# Design review: a three-helix minibinder against a bacterial thioredoxin

The binder covers a compact patch of its target, a thioredoxin from Bacillaceae. One side of the patch is the helix around the Cys-Ser-Val-Cys motif, the redox site for which thioredoxins are known. The other side is a loop with an exposed phenylalanine, leading into a further helix. The patch is mostly greasy, with an arginine beside the phenylalanine and several glutamines at the edges. Everything here, structures and binding outcomes alike, was computed by models; nothing was measured.

Target sequence: MIEFSTLDEIEQVIHSQPLVLVYISRENCSVCHALLPQVECILEDFKEVTGIFLSADKLPEAASRFEVLTAPAVLLYADGKEKWRGARFIQQMELRHQLTQWTNALK

Starting binder sequence: SDEEEMERILEEFISRMRRLVEELGFDDEELEDFIDRFERFMREQIPDMSREEFYDILGDFTQELEELFEELRQ

Structure prediction before any mutation:
Amino acid sequence: MIEFSTLDEIEQVIHSQPLVLVYISRENCSVCHALLPQVECILEDFKEVTGIFLSADKLPEAASRFEVLTAPAVLLYADGKEKWRGARFIQQMELRHQLTQWTNALK
Amino acid sequence: SDEEEMERILEEFISRMRRLVEELGFDDEELEDFIDRFERFMREQIPDMSREEFYDILGDFTQELEELFEELRQ
């Protein structure tokens, strides 16, 4: 996944790429650290999806912008519009289902 | 194996948390769903989780539940 320095860069990717996954993490978050490598592994099966990583500790305004209350959060955008999100205890099976549905919708 | 031991520990932990909820008299659908989502998440993660990560997450969840119990009693 790609980490950007500003929200403006993240917004530009969300609106320029057909499918974008945003992974929102925090540094003091054991669930975030445990889930992150699994999301990266999942994305290897979905090359059409642009993965973005951000830390709410490094970009504090991200929590307000994306309306995220807990970490980790995973947001899925299609054509610049949010289509799905998961938070805190995110099920890998549901994430794969969502990625499958939206990659098929682009074909 | 470590995976089997962690699954057993998780089952005992979840059983203890559910008994505590019942003993405290909470009948809250959101609380039950929160515990269920945690259990399902952990079962998915255990095959690729270290023991250190496993116990860190159990500790964090215990603290989250304690804070929620305190909130509900007010």
């Amino acid at each position: 996944m790609i980490e950007f320095s500003t929200l403006d860069e993240i917004e530009q990717v969300i609106h320029s790429q057909p499918l974008v996954l945003v992974y929102i993490s925090r540094e003091n978050c054991s669930v975030c650290h445990a889930l992150l490598p699994q999301v990266e592994c999942i994305l290897e099966d979905f090359k059409e999806v642009t993965g973005i990583f951000l830390s709410a500790d490094k970009l504090p305004e991200a929590a307000s912008r994306f309306e995220v209350l807990t970490a980790p959060a995973v947001l899925l955008y299609a054509d610049g519009k949010e289509k799905w999100r998961g938070a805190r205890f995110i099920q890998q099976m549901e994430l794969r289902h969502q990625l499958t549905q939206w990659t098929n919708a682009l074909k | 194996s470590d995976e089997e031991e962690m699954e057993r520990i998780l089952e005992e932990f979840i059983s203890r948390m559910r008994r505590l909820v019942e003993e405290l008299g909470f009948d809250d659908e959101e609380l039950e769903d929160f515990i269920d989502r945690f259990e399902r998440f952990m079962r998915e993660q255990i095959p690729d989780m270290s023991r250190e990560e496993f116990y860190d997450i159990l500790g964090d969840f215990t603290q989250e539940l304690e804070e929620l119990f305190e909130e509900l009693r007010q």

The binder is a 74-residue minibinder. In the starting model, its second and third helices made the contacts. Binder residues Phe34, Phe38, Phe41 and Phe61 all packed against target Phe89, and Phe41 also reached target Val31. Binder Ile57 sat on target Ser30 and Val31. Around this greasy center, binder Glu64 formed a salt bridge with target Arg88, binder Glu44 and Gln45 hydrogen-bonded to the target, and binder Asp48 lay against target Gln38.

## Trial 1: Q45M

Taken on its own, the substitution Q45M was predicted to favor binding, and it was carried forward. Gln45, on the second helix, had hydrogen-bonded to the backbone of target Ala34 and to target Gln92. Met45 gave up both bonds and lay against target Ala34, Leu35 and Gln38 instead. A plausible reason is that a flexible, nonpolar side chain suits the greasy Ala34 and Leu35 better than an amide does.

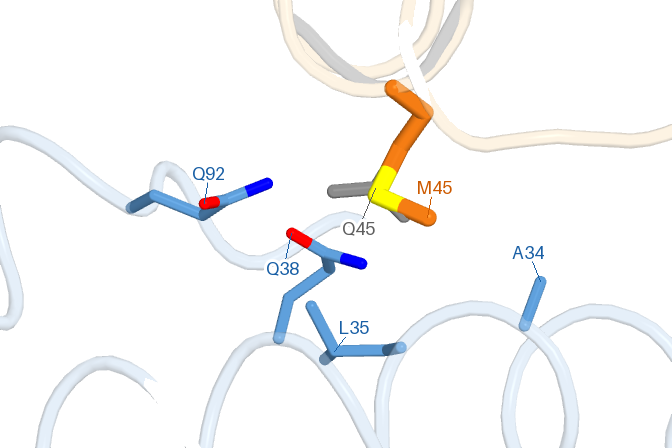
Q45M, with the old side chain in gray, the new one in orange, and target residues Ala34, Leu35, Gln38 and Gln92 in blue. Here and below, any dashes link polar atoms that lie close in one sampled model; the text goes by what most predictions agree on, which may be fewer bonds.

## Trial 2: E44T and D60Y

One would expect the variant with E44T and D60Y, by the model's ranking, to bind the target more weakly than the best design so far, so neither substitution was kept. Glu44 had packed on target Gln91 and Gln92 and hydrogen-bonded to the backbone of Gln92 and Met93; Thr44 kept only a marginal contact with Gln92. Tyr60 gained packing on target Val31 and Phe89, where Asp60 had made only slight contact with Ser30 and Arg88. The shorter, uncharged Thr44 probably could not replace Glu44's bonds, though the pair does not show which change mattered more.

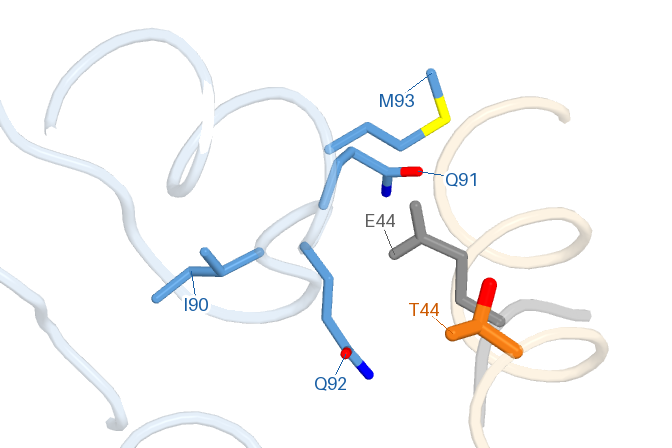
E44T, with target residues Ile90, Gln91, Gln92 and Met93.

## Trial 3: I35V

Predicted binding to the target, given I35V, stayed about level with the best design so far, and the substitution was not carried forward. Ile35 is on the second helix but had no steady contact with the target, and neither did Val35. Trading one nonpolar side chain for a slightly smaller one away from the interface would plausibly change little.

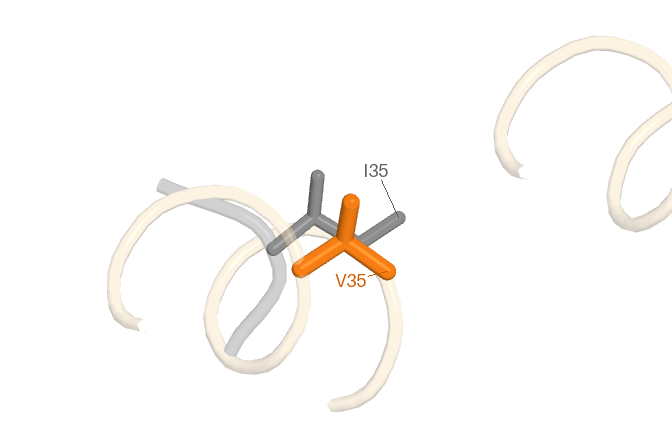
I35V, with no target residue close enough to be drawn.

## Trial 4: I57M

With I57M in place, the best design so far remained the better predicted binder of the target, and Ile57 was retained. On the third helix, Ile57 packed on target Ser30 and Val31. Met57 shifted to target Ala34, while binder Arg37 newly packed on target Phe89. The compact, branched isoleucine may simply fill the space by Val31 better than the longer, more flexible methionine.

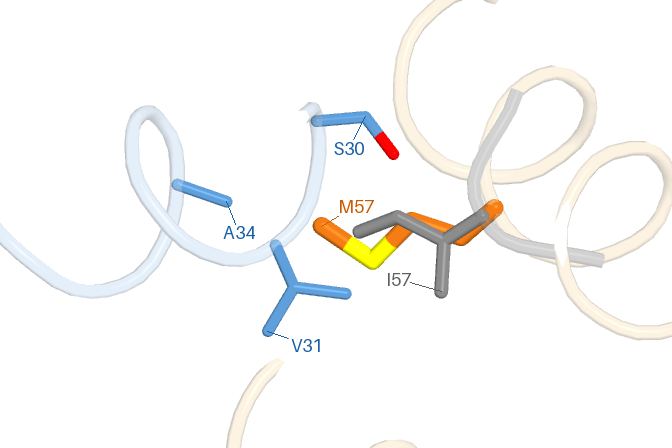
I57M, with target residues Ser30, Val31 and Ala34.

## Trial 5: F41S

Taken on its own, F41S was predicted to disfavor binding strongly, and it was dropped. Phe41, on the second helix, had packed on target Val31 and Phe89. Ser41 still touched Phe89 and gained a hydrogen bond to the backbone of target Ile90, but lost Val31. The likely cost was a large aromatic surface, exchanged for a small polar group that one new bond did not offset.

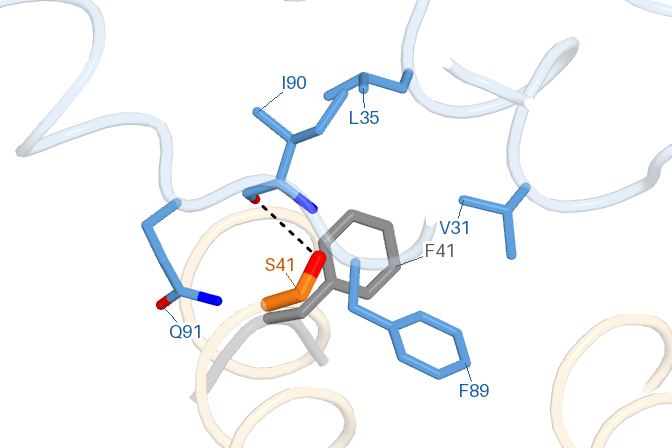
F41S, with target residues Val31, Leu35, Phe89, Ile90 and Gln91.

## Trial 6: F41Y

One would expect the F41Y variant, on the model's evidence, to bind the target far more weakly than the best design so far; Phe41 stayed. Tyr41 kept the ring and packed on the same target residues, Val31 and Phe89, so the listed contacts do not account for the size of the drop. The added hydroxyl is the only chemical difference, and a polar group may be poorly tolerated in such greasy surroundings.

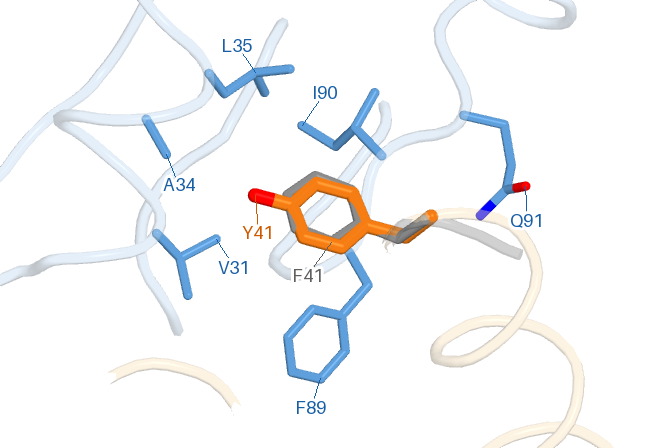
F41Y, with target residues Val31, Ala34, Leu35, Phe89, Ile90 and Gln91.

## Trial 7: F38L and D60Y

Predicted binding to the target, given F38L and D60Y, dropped a long way from the best design so far, and both substitutions were set aside. Phe38, on the second helix, had packed on target Phe89, and Asp60 had made slight contact with target Ser30 and Arg88. The model did not settle on a trustworthy arrangement for the variant, so its new contacts cannot be described. Losing an aromatic ring opposite Phe89 may have hurt, but the two changes were not separated.

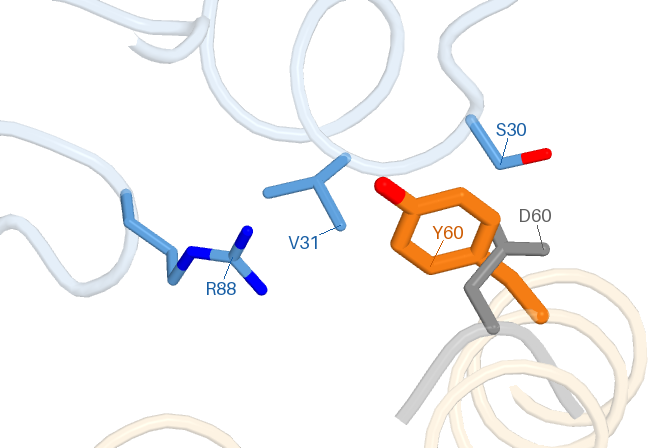
D60Y, with target residues Ser30, Val31 and Arg88.

## Trial 8: F41I and E64Q

With F41I and E64Q together, the best design so far remained by far the better predicted binder of the target, so neither was carried forward. Phe41 had packed on target Val31 and Phe89, and Glu64 had formed a salt bridge with target Arg88. No reliable bound arrangement emerged for the variant. Ile41 lacks an aromatic ring and Gln64 lacks the charge needed for a salt bridge; either loss could have contributed.

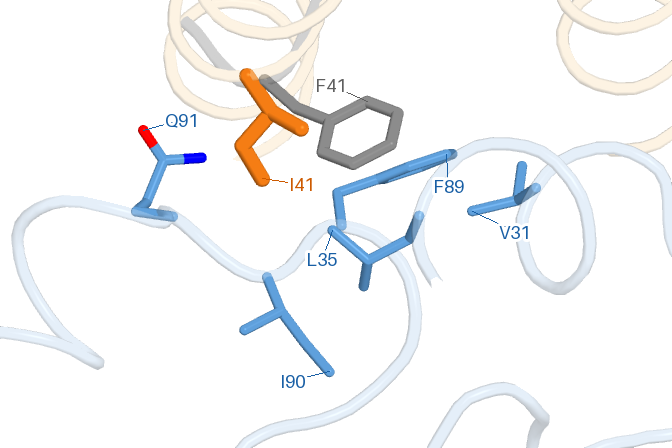
F41I, laid onto the earlier design's pose, with target residues Val31, Leu35, Phe89, Ile90 and Gln91.

## Trial 9: E44V and E64Y

Taken together, E44V and E64Y were predicted to disfavor binding, and both were left out. Val44 kept only a faint contact with target Gln92, losing Glu44's packing on Gln91 and its hydrogen bonds to the backbone of Gln92 and Met93. Tyr64 still packed on target Arg88, but without the salt bridge. Both substitutions removed a negative charge that had been making polar contacts, which probably explains the loss, though not how it divides between them.

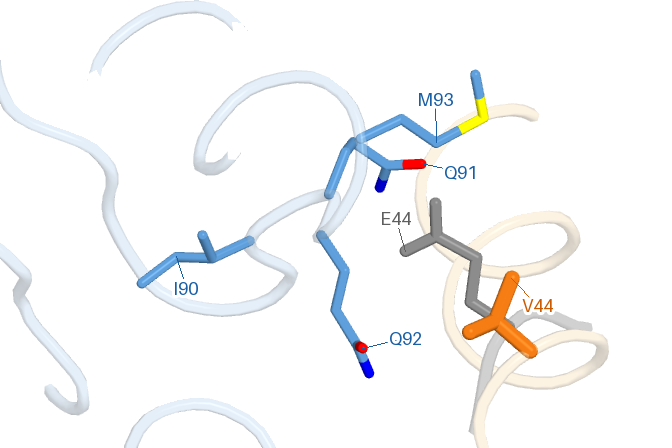
E44V, with target residues Ile90, Gln91, Gln92 and Met93.

## Trial 10: F38M

One would expect the F38M variant, as modelled, to bind the target more weakly than the best design so far, so Phe38 was kept. Met38 still packed on target Phe89. Elsewhere, binder Arg37 hydrogen-bonded to the backbone of target Ala87 and packed on Phe89, and binder Phe41 reached target Ile90. These gains did not rescue the ranking, perhaps because methionine cannot offer Phe89 a flat aromatic face.

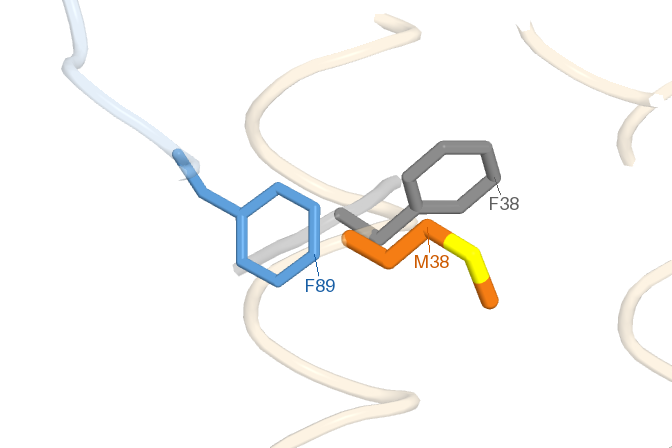
F38M, with target residue Phe89.

## Trial 11: F38R and M49L

Predicted binding to the target, given F38R and M49L, fell far below that of the best design so far, and neither substitution was retained. Phe38 had packed on target Phe89, while Met49, in the loop after the second helix, had no steady target contact. The variant gave no dependable complex from which to read contacts. A positive charge at position 38, facing greasy Phe89 and close to positively charged Arg88, is the likelier problem, but M49L was not tested separately.

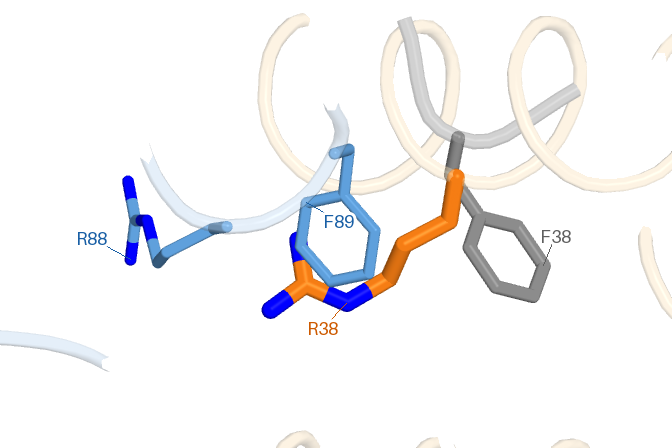
F38R, with target residues Arg88 and Phe89.

## Trial 12: F38Y

With F38Y in place, the best design so far remained the better predicted binder of the target, and the substitution was not adopted. Tyr38 packed on target Phe89 just as Phe38 had, so the contact list does not explain the decline. As the ring was preserved, the added polar hydroxyl is the natural suspect.

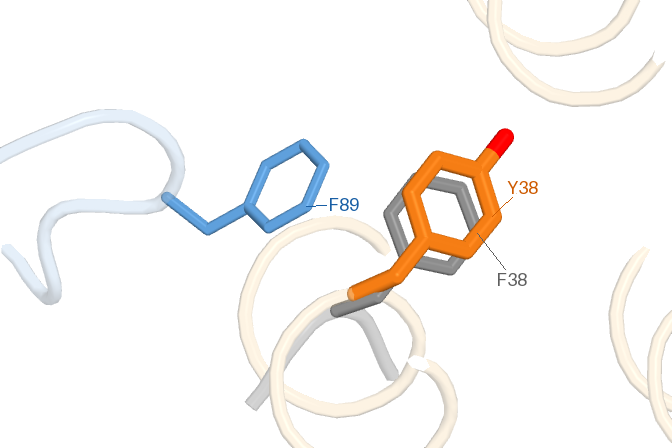
F38Y, with target residue Phe89.

## Trial 13: D33E and D48N

Taken together, D33E and D48N were predicted to favor binding, and both were carried forward. Residue 33, on the second helix, had no steady target contact before or after. In the loop, Asp48 had packed on target Gln38; Asn48 kept that packing and added a hydrogen bond from its own backbone to Gln38. Met45 also gained a backbone hydrogen bond to Gln38, Arg37 bonded to the backbone of target Phe89, and Arg40 bonded to target Gln91. A neutral amide may suit the neutral Gln38 better than a charged acid, but D33E's share is unknown.

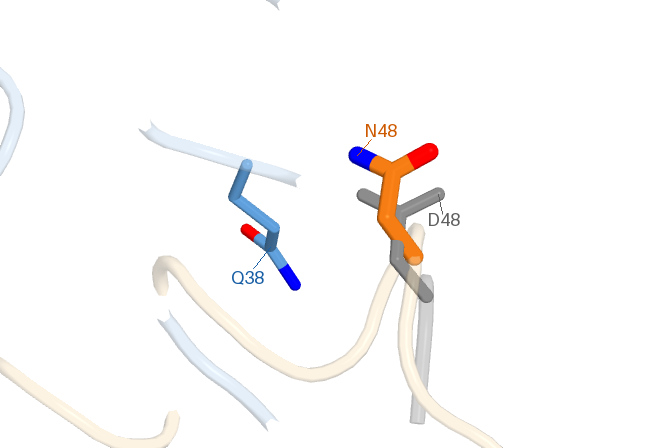
D48N, with target residue Gln38.

## Trial 14: F38V and D60Y

One would expect the variant with F38V and D60Y, going by the model, to bind the target far more weakly than the best design so far, and both were rejected. Phe38 had packed on target Phe89, and Asp60 by now hydrogen-bonded to target Ser30. The model offered no pose firm enough to show what replaced them. Valine is smaller than phenylalanine and has no ring to set against Phe89, a likely handicap, although D60Y may also have contributed.

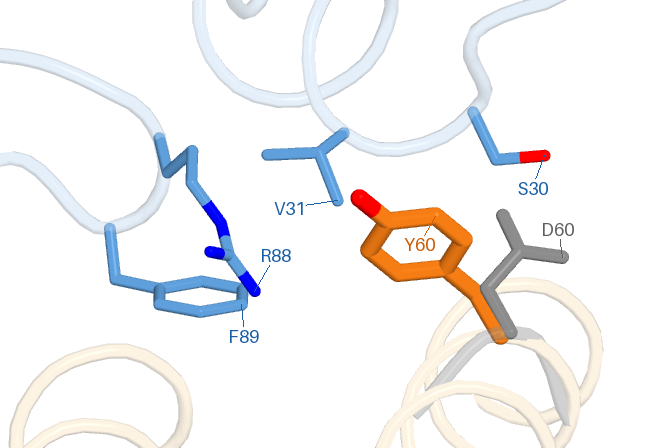
D60Y, with target residues Ser30, Val31, Arg88 and Phe89.

## Trial 15: D56G and F61Y

Predicted binding to the target, given D56G and F61Y, dropped relative to the best design so far, so the third helix was left unchanged. Gly56 kept the slight contact that Asp56 had with target Ser30, and Tyr61 packed on target Phe89 as Phe61 had. The contacts therefore do not explain the result. Glycine can loosen a helix and tyrosine adds a polar group; either might be responsible.

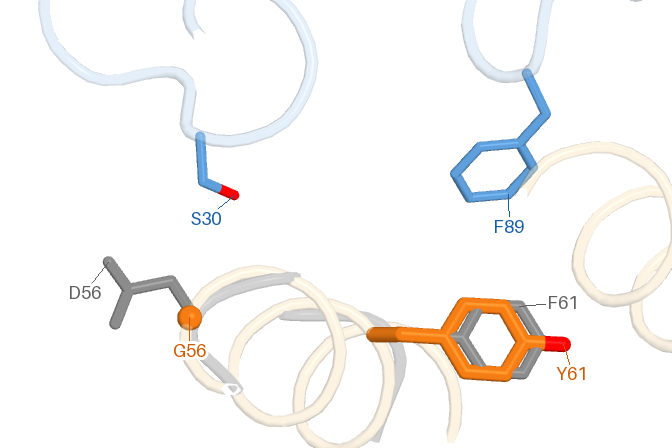
F61Y and D56G, with target residues Ser30 and Phe89.

## Trial 16: F34L and Y55D

With F34L and Y55D together, the best design so far was outperformed as a predicted binder of the target, and both substitutions were carried forward. Leu34, on the second helix, still packed on target Phe89, as Phe34 had. Residue 55, on the third helix, had no steady target contact either way. Arg37 and Arg40 each lost a hydrogen bond to target Gln91, so the contacts do not explain the gain, and the pair leaves its source open.

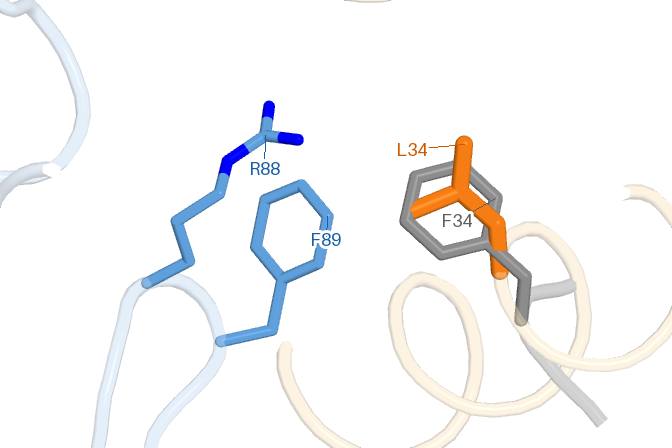
F34L, with target residues Arg88 and Phe89.

## Trial 17: E12R and D56A

Taken together, E12R and D56A were predicted to be roughly neutral for binding, and they were not carried forward. Residue 12, on the first helix, had no steady target contact as either glutamate or arginine. Ala56 kept the same slight contact with target Ser30 as Asp56. With the interface essentially unaltered at both positions, a level result is unsurprising.

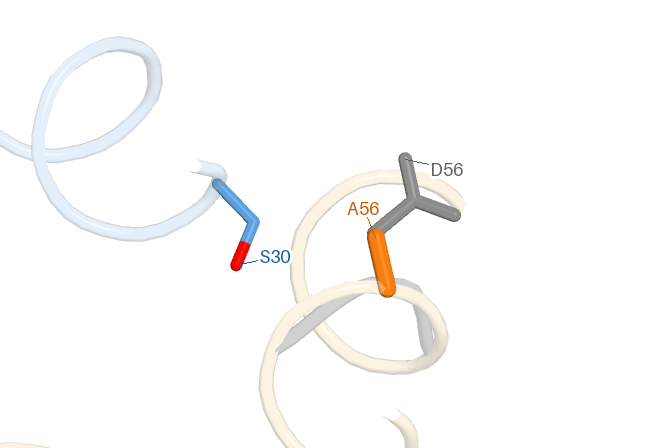
D56A, with target residue Ser30.

## Trial 18: F38P

One would expect the F38P variant, as predicted, to bind the target far more weakly than the best design so far, and Phe38 was kept. Pro38 still touched target Phe89, but the damage spread: Leu34 lost its packing on Phe89, Phe41 lost target Leu35, and Met45 lost its backbone hydrogen bond to target Gln38. Proline disrupts helices, which probably explains why neighbors along the second helix suffered too.

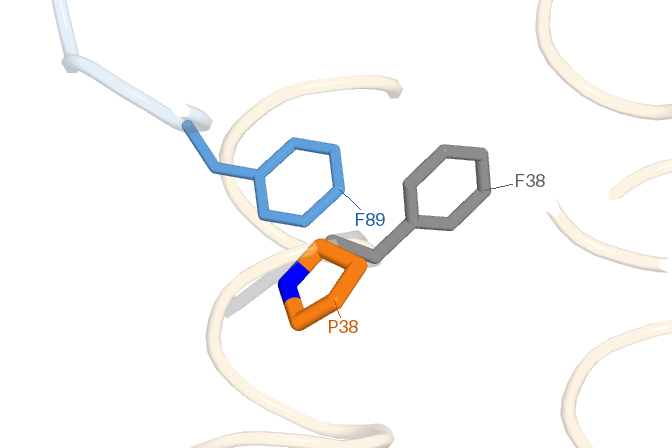
F38P, with target residue Phe89.

## Trial 19: R40K and F41Y

Predicted binding to the target, given R40K and F41Y, fell far below that of the best design so far, and neither was adopted. Lys40 kept the slight contact with target Gln91 that Arg40 had. Phe41 had packed on target Val31, Leu35, Phe89 and Ile90, whereas Tyr41 held only Val31 and Phe89, and Met45 lost its backbone hydrogen bond to target Gln38. The polar hydroxyl at position 41 is again a likely cause, since F41Y alone had also fared very poorly.

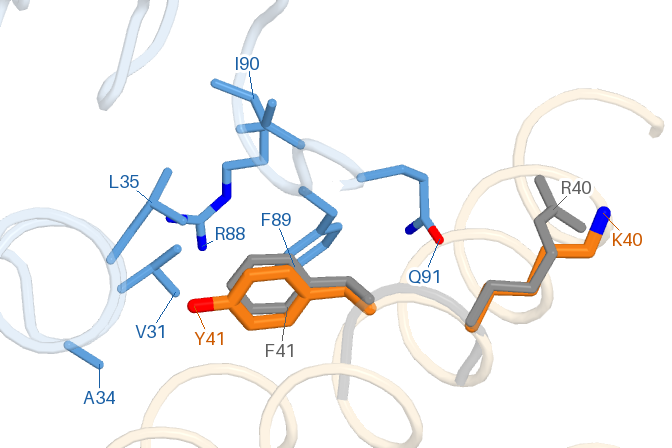
F41Y and R40K, with target residues Val31, Ala34, Leu35, Phe89, Ile90 and Gln91, and Arg88 also drawn.

## The design that came out ahead

The best design overall was the one reached in trial 16, carrying Q45M, D33E, D48N, F34L and Y55D. It was predicted to bind far better than the starting design, and the model placed its interface with confidence.

Final binder sequence: SDEEEMERILEEFISRMRRLVEELGFDDEELEELIDRFERFMREMIPNMSREEFDDILGDFTQELEELFEELRQ

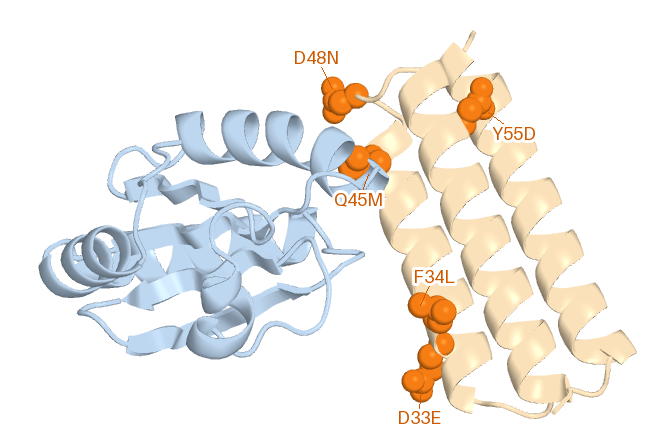
The whole final complex, with the target in pale blue, the binder in pale orange, and side chains that differ from the start as orange spheres.

## What this target wants from a binder

The predictions favor a greasy, largely aromatic center built around target Phe89. Position 41 was the most demanding: phenylalanine reached Val31, Leu35, Phe89 and Ile90, and every replacement tried there ranked far worse. Position 38 also favored phenylalanine. Methionine and tyrosine lost ground there on their own, and proline lost far more; leucine, valine and arginine failed badly too, but only alongside other changes. Position 34 was more forgiving, since leucine appeared in an improved design, though together with Y55D. Phe61 is best kept for now, as its tyrosine version was tested only with D56G.

Beside that center, the predictions favor isoleucine over methionine at position 57, against Ser30 and Val31, and methionine over glutamine at position 45, against Ala34, Leu35 and Gln38.

At the rim, polar side chains appear useful where they have a partner. Glu44 bonds to the backbone of Gln92 and Met93, Glu64 pairs with Arg88, and Asp60 bonds to Ser30. Replacing them always accompanied a poorer prediction, but never in isolation, so their individual worth remains uncertain. Asn48 looks suitable beside Gln38, with the same caution because it arrived with D33E.

What the predictions advise against is a hydroxyl at position 41 or 38, a charge at 38, or a helix breaker in the middle of the second helix. A preserved contact is no guarantee either: several variants still touched Phe89 and were nonetheless predicted to bind less well.